Scientist: The target is a thioesterase domain-containing protein from Alphaproteobacteria: MDMKETLAAEGWRHDPSEGLIAFLGGLWLRDATGMREFGLLPAPHHANRNGTVHGGMLMTFVDRAFGMTARLTSGAARGATINLSHQFVAPLQIGSFATVTPRIVKLTTRMAFVEGTVWAGDAPILQAQGVWRLAARSDPG

The starting nanobody, numbered sequentially along its chain, is: QLQLVESGGGLVQAGGSMRLSCAASRNVNPAYMGWHRQAPGKQRELVAKIAGEYEIYADSVKGRFTISRDNTKNTVYLQMNSLKVEDTAVYYCAAISFSDEKYYWGQGTQVTVSS

Predicted structure:
């Protein structure tokens, strides 16, 4: 069974994105639960020298997931990462689909506090907590 | 495409109350919903927003206005109490759709508070 076919059957869609995320092969999105879920399907180019997913790739995945959640949930025009902390608890294997559903801990006019855990199935891979600066939306137009 | 339709505006005396409604054209469960207003000669400003369990209000309306959301009807409400002449404005509903991540505005509804 092709993993991409399995993901599509489970309601995931591939988001090729832009910039750095596009260069890294895009991410996966699912919105069925009223919150956005994010997925990473690790490919060989994500590997570190030990053959597991590079910690920097996981940090990039989390940064994108939390930042997008902060922007979309707050209604802000843009968001910028102020802080993002990670605790890596297990390696992630190439080919093992990983997911995160970010949770807004606190939302103010100018800031979002976000947390989440990256899972591969039932296995926790890393936990993270971060802060985003939110840019107010100007007039429509 | 998400369409937002505001209703409930009109004329009210100072000290009165009014409830605005904003219905979304689809059952899309938006990621964000909020109310903005624009008084004559002023820039559009945030009044209130709701996302999940979080409600944020402009300082000028805290304690007087309440935002609420009924996801089963794809509708957001703005309950406006203790209205002031300064609250006179066109009130706009806004939302972000998960499906396309675009920001949508309604057409606006006029609220006029007479002294």
């Amino acid at each position: 069974m092709d993993m991409k076919e399995t993901l599509a059957a489970e309601g995931w869609r591939h988001d090729p994105s832009e910039g750095l995320i596009a260069f890294l092969g895009g991410l996966w999105l699912r919105d069925a639960t009223g919150m956005r879920e994010f997925g990473l399907l690790p490919a060989p180019h994500h590997a570190n020298r030990n053959g597991t997913v590079h910690g920097g790739m996981l940090m990039t995945f989390v940064d994108r997931a939390f930042g997008m959640t902060a922007r979309l949930t707050s209604g802000a025009a843009r968001g910028a990462t102020i802080n993002l902390s990670h605790q890596f608890v297990a390696p992630l294997q190439i080919g093992s689909f990983a997911t995160v559903t970010p949770r807004i801990v606190k939302l103010t006019t100018r800031m979002a506090f976000v947390e989440g855990t990256v899972w591969a199935g039932d296995a926790p891979i890393l936990q993270a907590q971060g802060v985003w600066r939110l840019a107010a939306r100007s007039d429509p137009g | 495409q998400l369409q937002l339709v505001e209703s409930g505006g009109g004329l009210v005396q100072a000290g009165g109350s009014m409830r605005l409604s904003c219905a979304a054209s689809r059952n899309v469960n938006p990621a964000y919903m909020g109310w903005h207003r624009q008084a004559p000669g002023k820039q559009r400003e945030l009044v209130a927003k709701i996302a999940g369990e979080y409600e944020i209000y402009a300082d000028s309306v805290k304690g007087r206005f309440t935002i609420s959301r009924d996801n089963t009807k794809n509708t957001v409400y703005l309950q406006m109490n203790s209205l002031k002449v300064e609250d006179t404005a066109v009130y706009y509903c806004a939302a972000i759709s998960f499906s396309d991540e675009k920001y949508y505005w309604g057409q606006g509804t006029q609220v006029t508070v007479s002294s």

Colleague: Every structure and outcome here is a computed prediction, and none is an experimental measurement.

Scientist: In the binder's CDR3, Glu101 forms salt bridges with target Arg36 and Arg71, touches Met68 and Leu72, and lies near the like-charged Asp15. What does Glu101Ala do?

Colleague: Predicted affinity decreases sharply, and no reliable binding arrangement emerges. Losing the attraction to the arginines probably outweighs any relief from repulsion. The starting design remains the incumbent, our best so far.

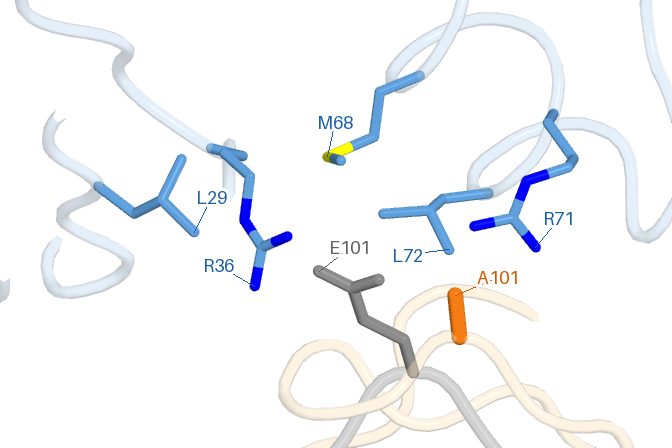
Glu101Ala near target Arg36, Arg71 and Leu72, with the old side chain gray, the new one orange and target residues blue. Here and below, any dashes link polar atoms that lie close in one sampled model; the discussion ignores those that don't recur across predictions.

Scientist: Binder Tyr54, in CDR2, lies along the target strand from Ile104 to Leu107 and hydrogen-bonds to the Val105 backbone. What about Tyr54Asp?

Colleague: It comes out ahead in the prediction and becomes the incumbent. The aspartate touches target Lys106 and Leu107, forming a salt bridge with the lysine and a hydrogen bond to the leucine's backbone. These polar contacts seem worth more than the ring's broader coverage.

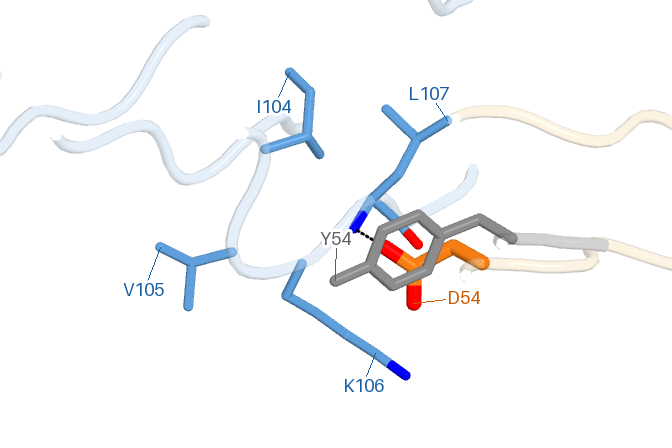
Tyr54Asp beside target Ile104, Val105, Lys106 and Leu107.

Scientist: Next is Tyr32Ser/Asp54Tyr/Ile96Glu/Glu101Trp. Binder Tyr32 rests against target Thr73, Ser74 and Gly75, and binder Ile96 against target Leu72 and Gly75, while the acids hold their salt bridges. How does it fare?

Colleague: It is a far poorer predicted binder than the incumbent, with no dependable placement. Salt bridges and close packing are probably lost together, though the blame cannot be divided among the substitutions.

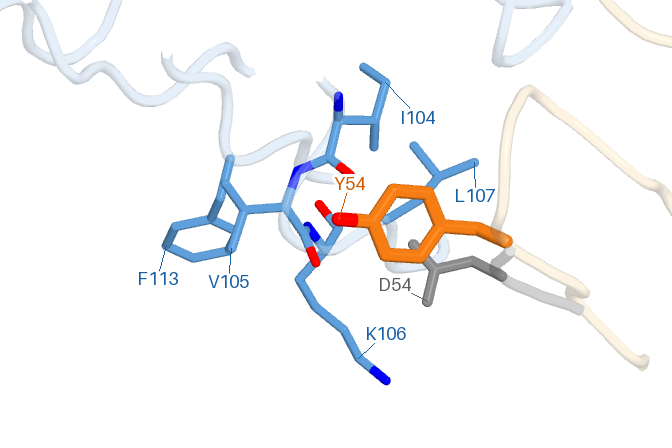
Asp54Tyr with target Val105, Lys106, Leu107 and Phe113.

Scientist: And Ile96Arg/Phe98Lys/Glu101Tyr/Tyr103Glu? Besides the isoleucine and glutamate, this changes binder Phe98, which meets target Asp31, Gly34, Met35, Arg36 and Leu72, and binder Tyr103, which meets target Gly75 and Arg137.

Colleague: That design falls far behind in the prediction, and its position on the target is uncertain. Putting positive charges near the target's arginines while removing the bridging glutamate is a plausible cause, but no substitution is isolated.

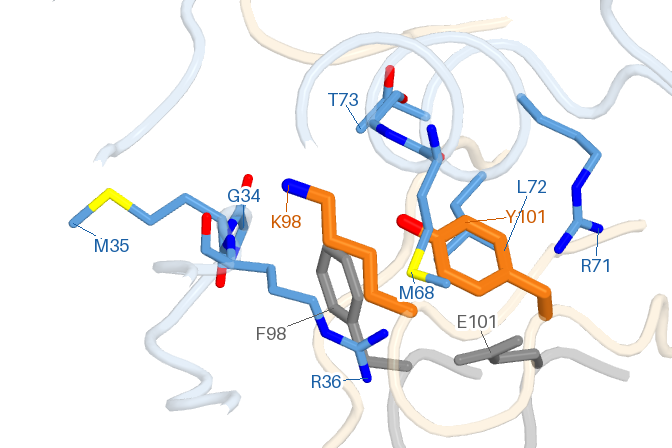
Glu101Tyr and Phe98Lys among target Met35, Arg36, Arg71 and Leu72.

Scientist: What about Phe98Trp alone? The phenylalanine spans the target's Asp31 to Arg36 loop and helical Leu72, with a backbone hydrogen bond to Arg36.

Colleague: Predicted affinity increases, so the incumbent now carries Tyr54Asp/Phe98Trp. Tryptophan keeps the hydrogen bond and most neighbours, giving up target Gly34 and reaching Thr73. Its larger ring probably fills the space between loop and helix more fully.

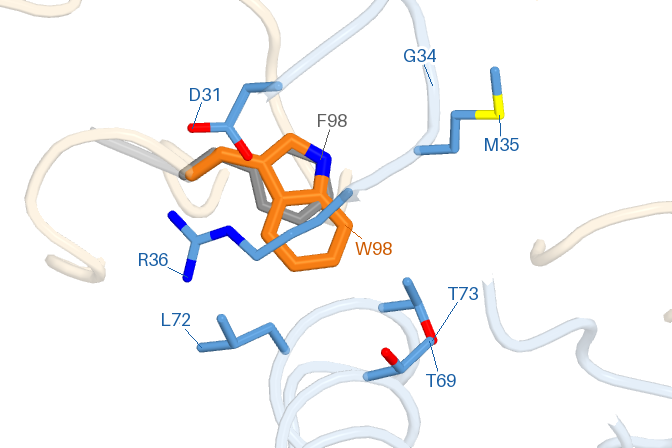
Phe98Trp with target Asp31, Met35, Arg36, Leu72 and Thr73.

Scientist: Next door, binder Ser99 only grazes target Arg13 and Arg36. What happens with Ser99Arg?

Colleague: Predicted affinity is about unchanged, and the incumbent stays. The new residue makes a backbone hydrogen bond with target Arg13, and binder Ile56 reaches target Thr109, but binder Asn29 loses its contacts with target Ala32 and Thr33. The gains and losses may cancel.

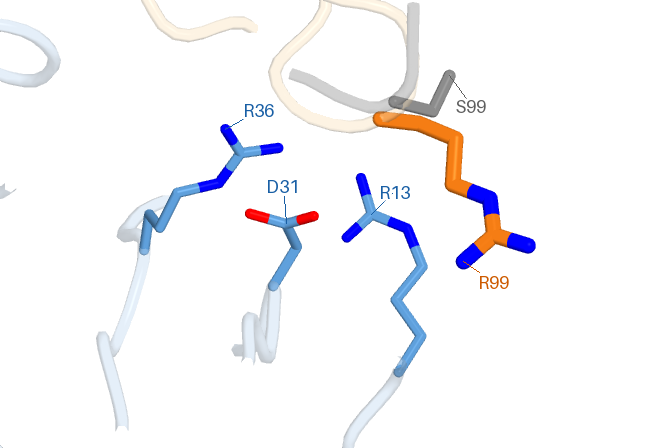
Ser99Arg near target Arg13, Asp31 and Arg36.

Scientist: Binder Asp54 pairs with target Lys106 and bonds to the Leu107 backbone. How does Asp54Trp compare?

Colleague: It is a poorer predicted binder. Tryptophan lies against target Val105, Lys106 and Leu107 without the salt bridge or hydrogen bond. As with tyrosine, aromatic bulk appears less useful along this strand than a well-placed carboxylate.

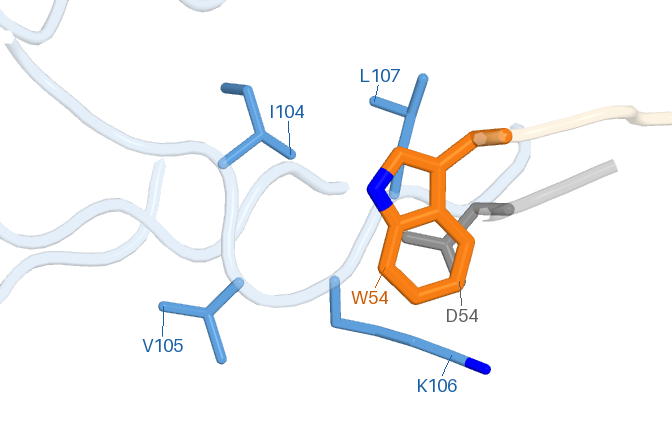
Asp54Trp alongside target Val105, Lys106 and Leu107.

Scientist: Binder Glu101 bridges to target Arg36 and Arg71 and touches Met68 and Leu72. What does Glu101Asp give?

Colleague: Predicted affinity decreases. Aspartate retains only the contact with target Leu72, and binder Asn29 again lets go of target Ala32 and Thr33. The charge is the same, but a chain one carbon shorter apparently cannot deliver it to the arginines.

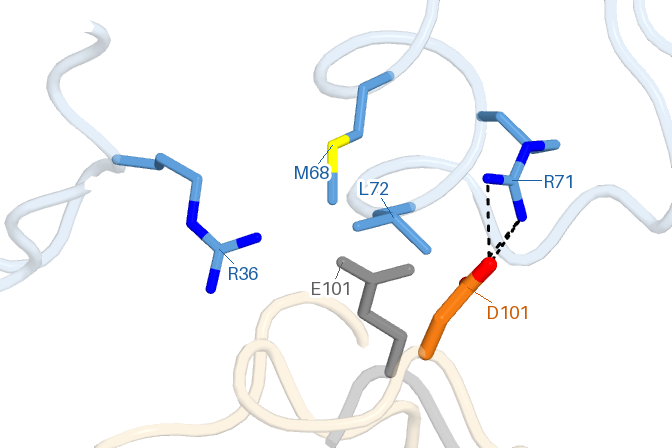
Glu101Asp with target Arg36, Met68, Arg71 and Leu72.

Scientist: And Asp54Glu, which lengthens the acid facing target Lys106 and Leu107?

Colleague: It comes out behind in the prediction. Glutamate touches target Leu107 but makes neither the salt bridge nor the backbone hydrogen bond, and binder Glu101 loses its bridge to target Arg71. The extra carbon probably carries the carboxylate out of position, so the strand seems to suit the shorter acid.

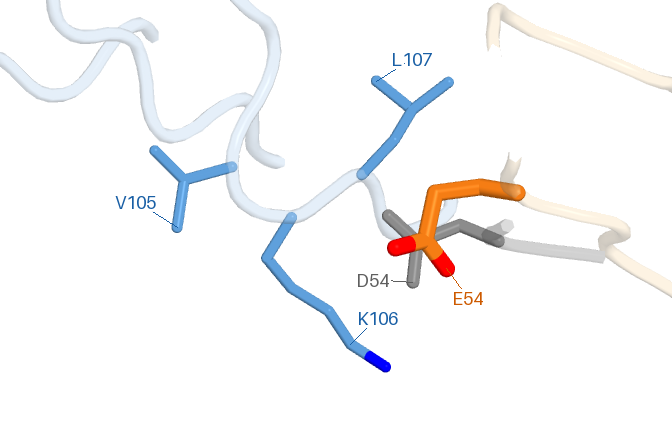
Asp54Glu beside target Val105, Lys106 and Leu107.

Scientist: In CDR1, binder Tyr32 covers target Thr73, Ser74 and Gly75, where a helix ends. What about Tyr32Gln?

Colleague: Predicted affinity drops steeply, leaving no trustworthy structure from which to read contacts. A flat ring may suit the exposed backbone around these small residues in a way that flexible glutamine cannot.

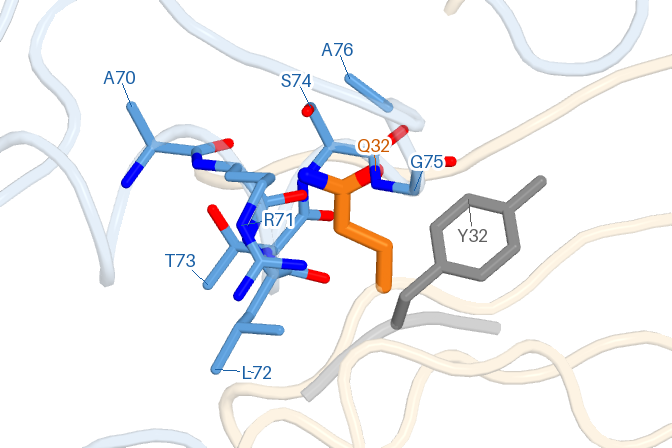
Tyr32Gln near target Thr73, Ser74 and Gly75.

Scientist: Binder Lys49, in CDR2, hydrogen-bonds to the backbone of target Ser74. How does Lys49Leu fare?

Colleague: It is a much poorer predicted binder and cannot be placed with confidence. Leucine's side chain cannot donate that bond. Backbone carbonyls left exposed at the end of a helix often welcome a positive group, which may explain the lysine's value.

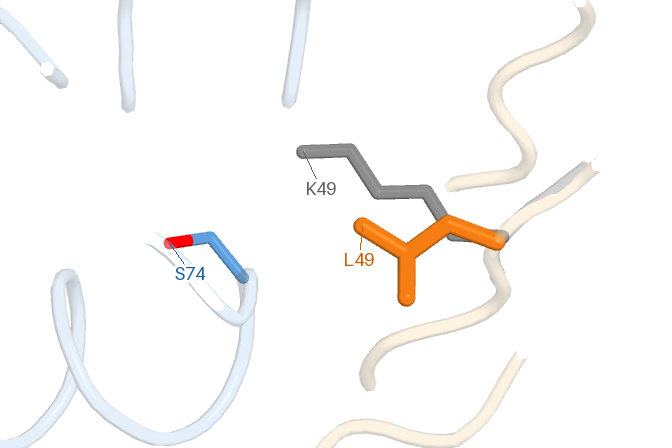
Lys49Leu next to target Ser74.

Scientist: Binder Asn29, in CDR1, bonds to the backbones of target Ala32 and Gly34 and touches Thr33. What does Asn29His do?

Colleague: It comes out about level in the prediction, so the incumbent stands. Histidine simply rests against target Gly34, while the binder's framework Arg44 gains contact with target Pro140. The asparagine's hydrogen bonds may add little, perhaps because water can satisfy that loop equally well.

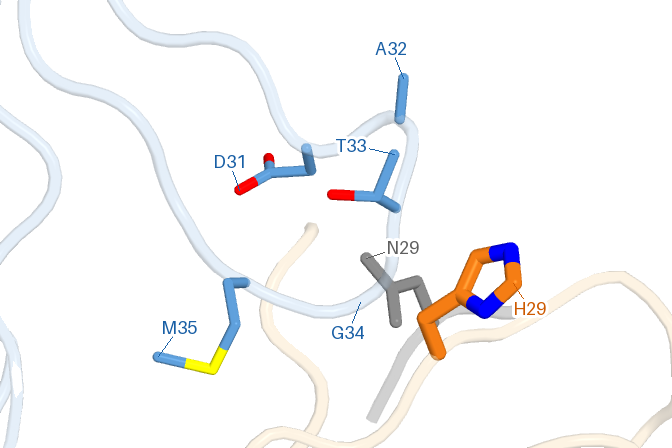
Asn29His by target Ala32, Thr33 and Gly34.

Scientist: In CDR3, binder Ile96 sits against target Leu72 and Gly75. What happens with Ile96His?

Colleague: Predicted affinity decreases greatly. Histidine keeps those neighbours and adds hydrogen bonds to the target's Leu72 backbone and to Arg137, which binder Trp105 now also touches. However, binder Asp54 loses its packing against target Lys106, and binder Glu101 its bridge to target Arg71. A polar ring may fit this spot badly, though the contacts alone do not explain so large a drop.

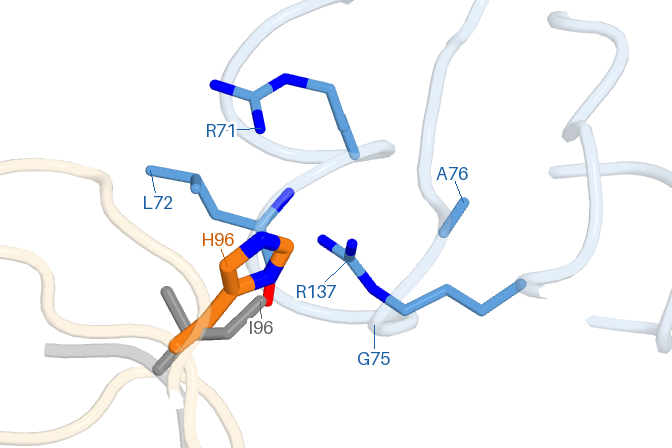
Ile96His among target Leu72, Gly75 and Arg137.

Scientist: Consider Asn29Leu/Pro30Ile/Ile56Val/Tyr103Phe. The asparagine bonds to the target loop, and the proline has no steady partner. The CDR2 isoleucine touches target Leu107 and Thr108, and the CDR3 tyrosine touches target Arg137. What is the result?

Colleague: This is a better predicted binder and becomes the incumbent. Binder Leu29 meets target Asp31 and Ala32, and binder Ile30 brushes target Gly34. The valine adds target Thr109, and the phenylalanine adds target Gly75. Binder Arg44 and Lys49 gain target Pro140 and Leu107 respectively, although binder Glu101 loses its bridge to target Arg71. Improved nonpolar packing may be responsible, but the credit belongs to the whole set.

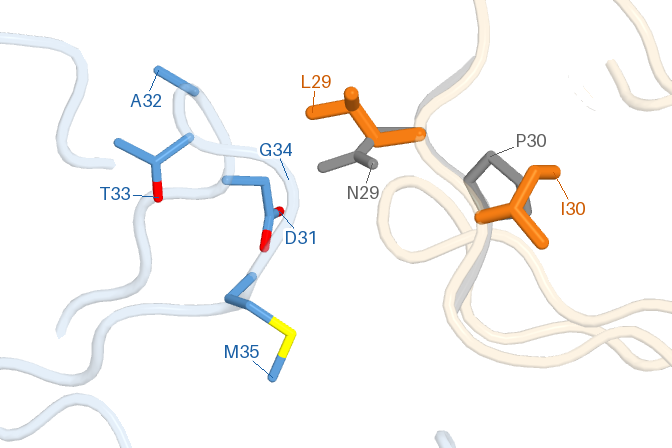
Asn29Leu and Pro30Ile beside target Asp31, Ala32, Thr33 and Gly34.

Scientist: On that background, binder Ile96 still contacts target Leu72 and Gly75. What about Ile96Leu?

Colleague: It falls behind the incumbent in the prediction. Leucine keeps target Leu72 but loses Gly75. Since the side chains are alike in size and hydrophobicity, isoleucine's branching close to the backbone probably provides the better shape.

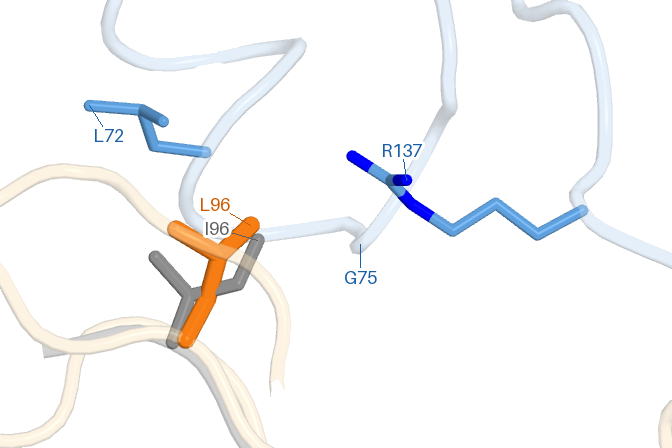
Ile96Leu with target Leu72, Gly75 and Arg137.

Scientist: How about Ala31Ile/Val56Gln/Tyr57His/Glu101Asn? The alanine touches target Leu72, the valine lies along target Leu107 to Thr109, and the tyrosine skims Thr109. The glutamate pairs with target Arg36 and also touches Leu72.

Colleague: It is a far poorer predicted binder, with no settled binding geometry. Removing the glutamate's charge fits the earlier losses, and isoleucine might crowd target Leu72, but these effects cannot be separated here.

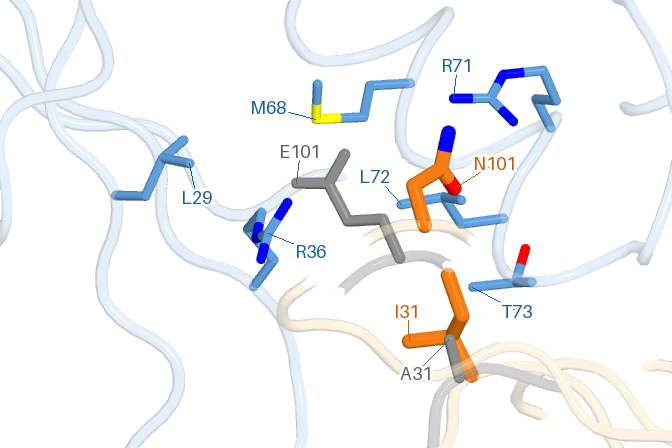
Glu101Asn and Ala31Ile near target Arg36, Arg71, Leu72 and Thr73.

Scientist: And Leu29Gly/Asp54Phe/Glu101Trp/Phe103Tyr? On the target, the leucine meets Asp31 and Ala32, the aspartate Lys106 and Leu107, the glutamate Arg36 and Leu72, and the phenylalanine Gly75 and Arg137.

Colleague: It comes out far behind in the prediction, and the complex is too uncertain to interpret. Exchanging the acids for aromatic rings is a likely contributor, given the single substitutions at those positions, though the other changes may matter too.

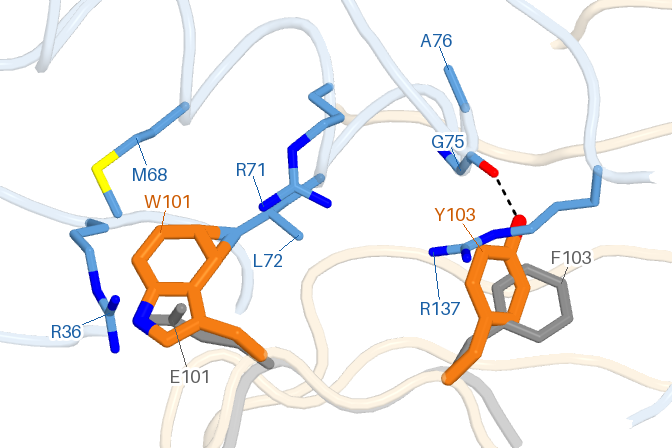
Glu101Trp and Phe103Tyr with target Arg36, Leu72, Gly75 and Arg137.

Scientist: Binder Trp98 contacts target Asp31, Met35, Arg36, Leu72 and Thr73, with its backbone bond to Arg36. What does Trp98Glu do?

Colleague: Predicted affinity decreases sharply, and no convincing arrangement appears. Glutamate could in principle pair with target Arg36, but it lacks the broad surface of phenylalanine or tryptophan and may repel target Asp31.

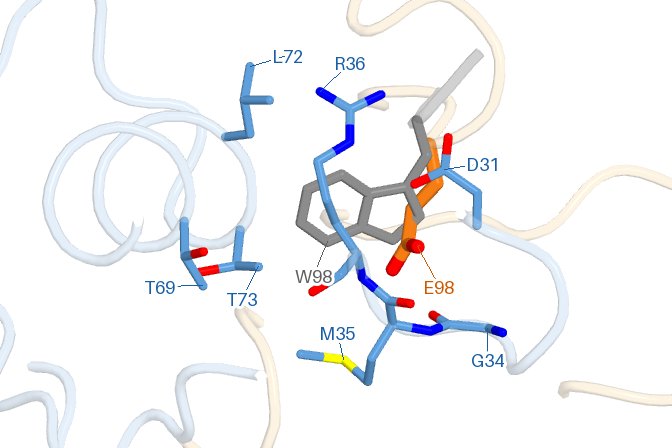
Trp98Glu among target Asp31, Met35, Arg36, Leu72 and Thr73.

Scientist: Which design is best overall?

Colleague: The incumbent carrying Asn29Leu/Pro30Ile/Tyr54Asp/Ile56Val/Phe98Trp/Tyr103Phe. It is a far better predicted binder than the start, and its interface is modelled with confidence.

Its sequence is: QLQLVESGGGLVQAGGSMRLSCAASRNVLIAYMGWHRQAPGKQRELVAKIAGEDEVYADSVKGRFTISRDNTKNTVYLQMNSLKVEDTAVYYCAAISWSDEKFYWGQGTQVTVSS

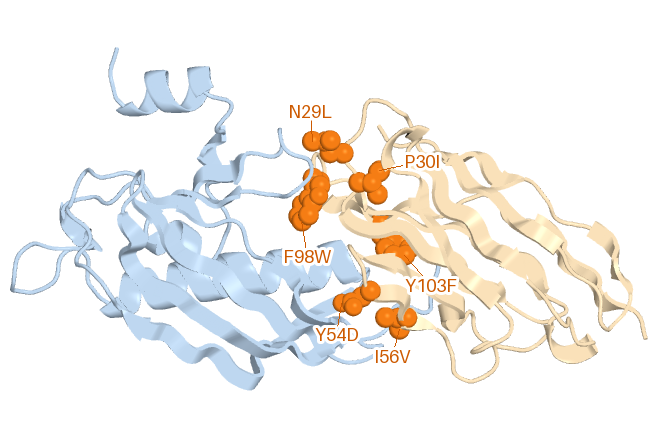
The whole final complex, with the target pale blue, the binder pale orange and side chains that differ from the start as orange spheres.

Scientist: So what does this target want from a binder?

Colleague: The predictions favor a close fit around the target's helix end, from Leu72 to Gly75. The binder supplies it with an aromatic Tyr32, a hydrogen-bonding Lys49, a branched, nonpolar Ile96 and a large ring at position 98, where tryptophan beats phenylalanine.

They also favor acids of particular lengths: glutamate at binder position 101 to reach target Arg36, and aspartate at binder position 54 to bond to the backbone of target Leu107. The salt bridges to target Arg71 and Lys106 are absent from the best design, so they appear dispensable. Nonpolar residues at binder positions 29, 30, 56 and 103 are favored as a group.

On the binder, the predictions argue against shortening or neutralizing Glu101, enlarging Asp54, trading the rings at 32 and 98 for flexible polar chains, making Lys49 nonpolar, or reshaping Ile96, even when the replacement adds hydrogen bonds.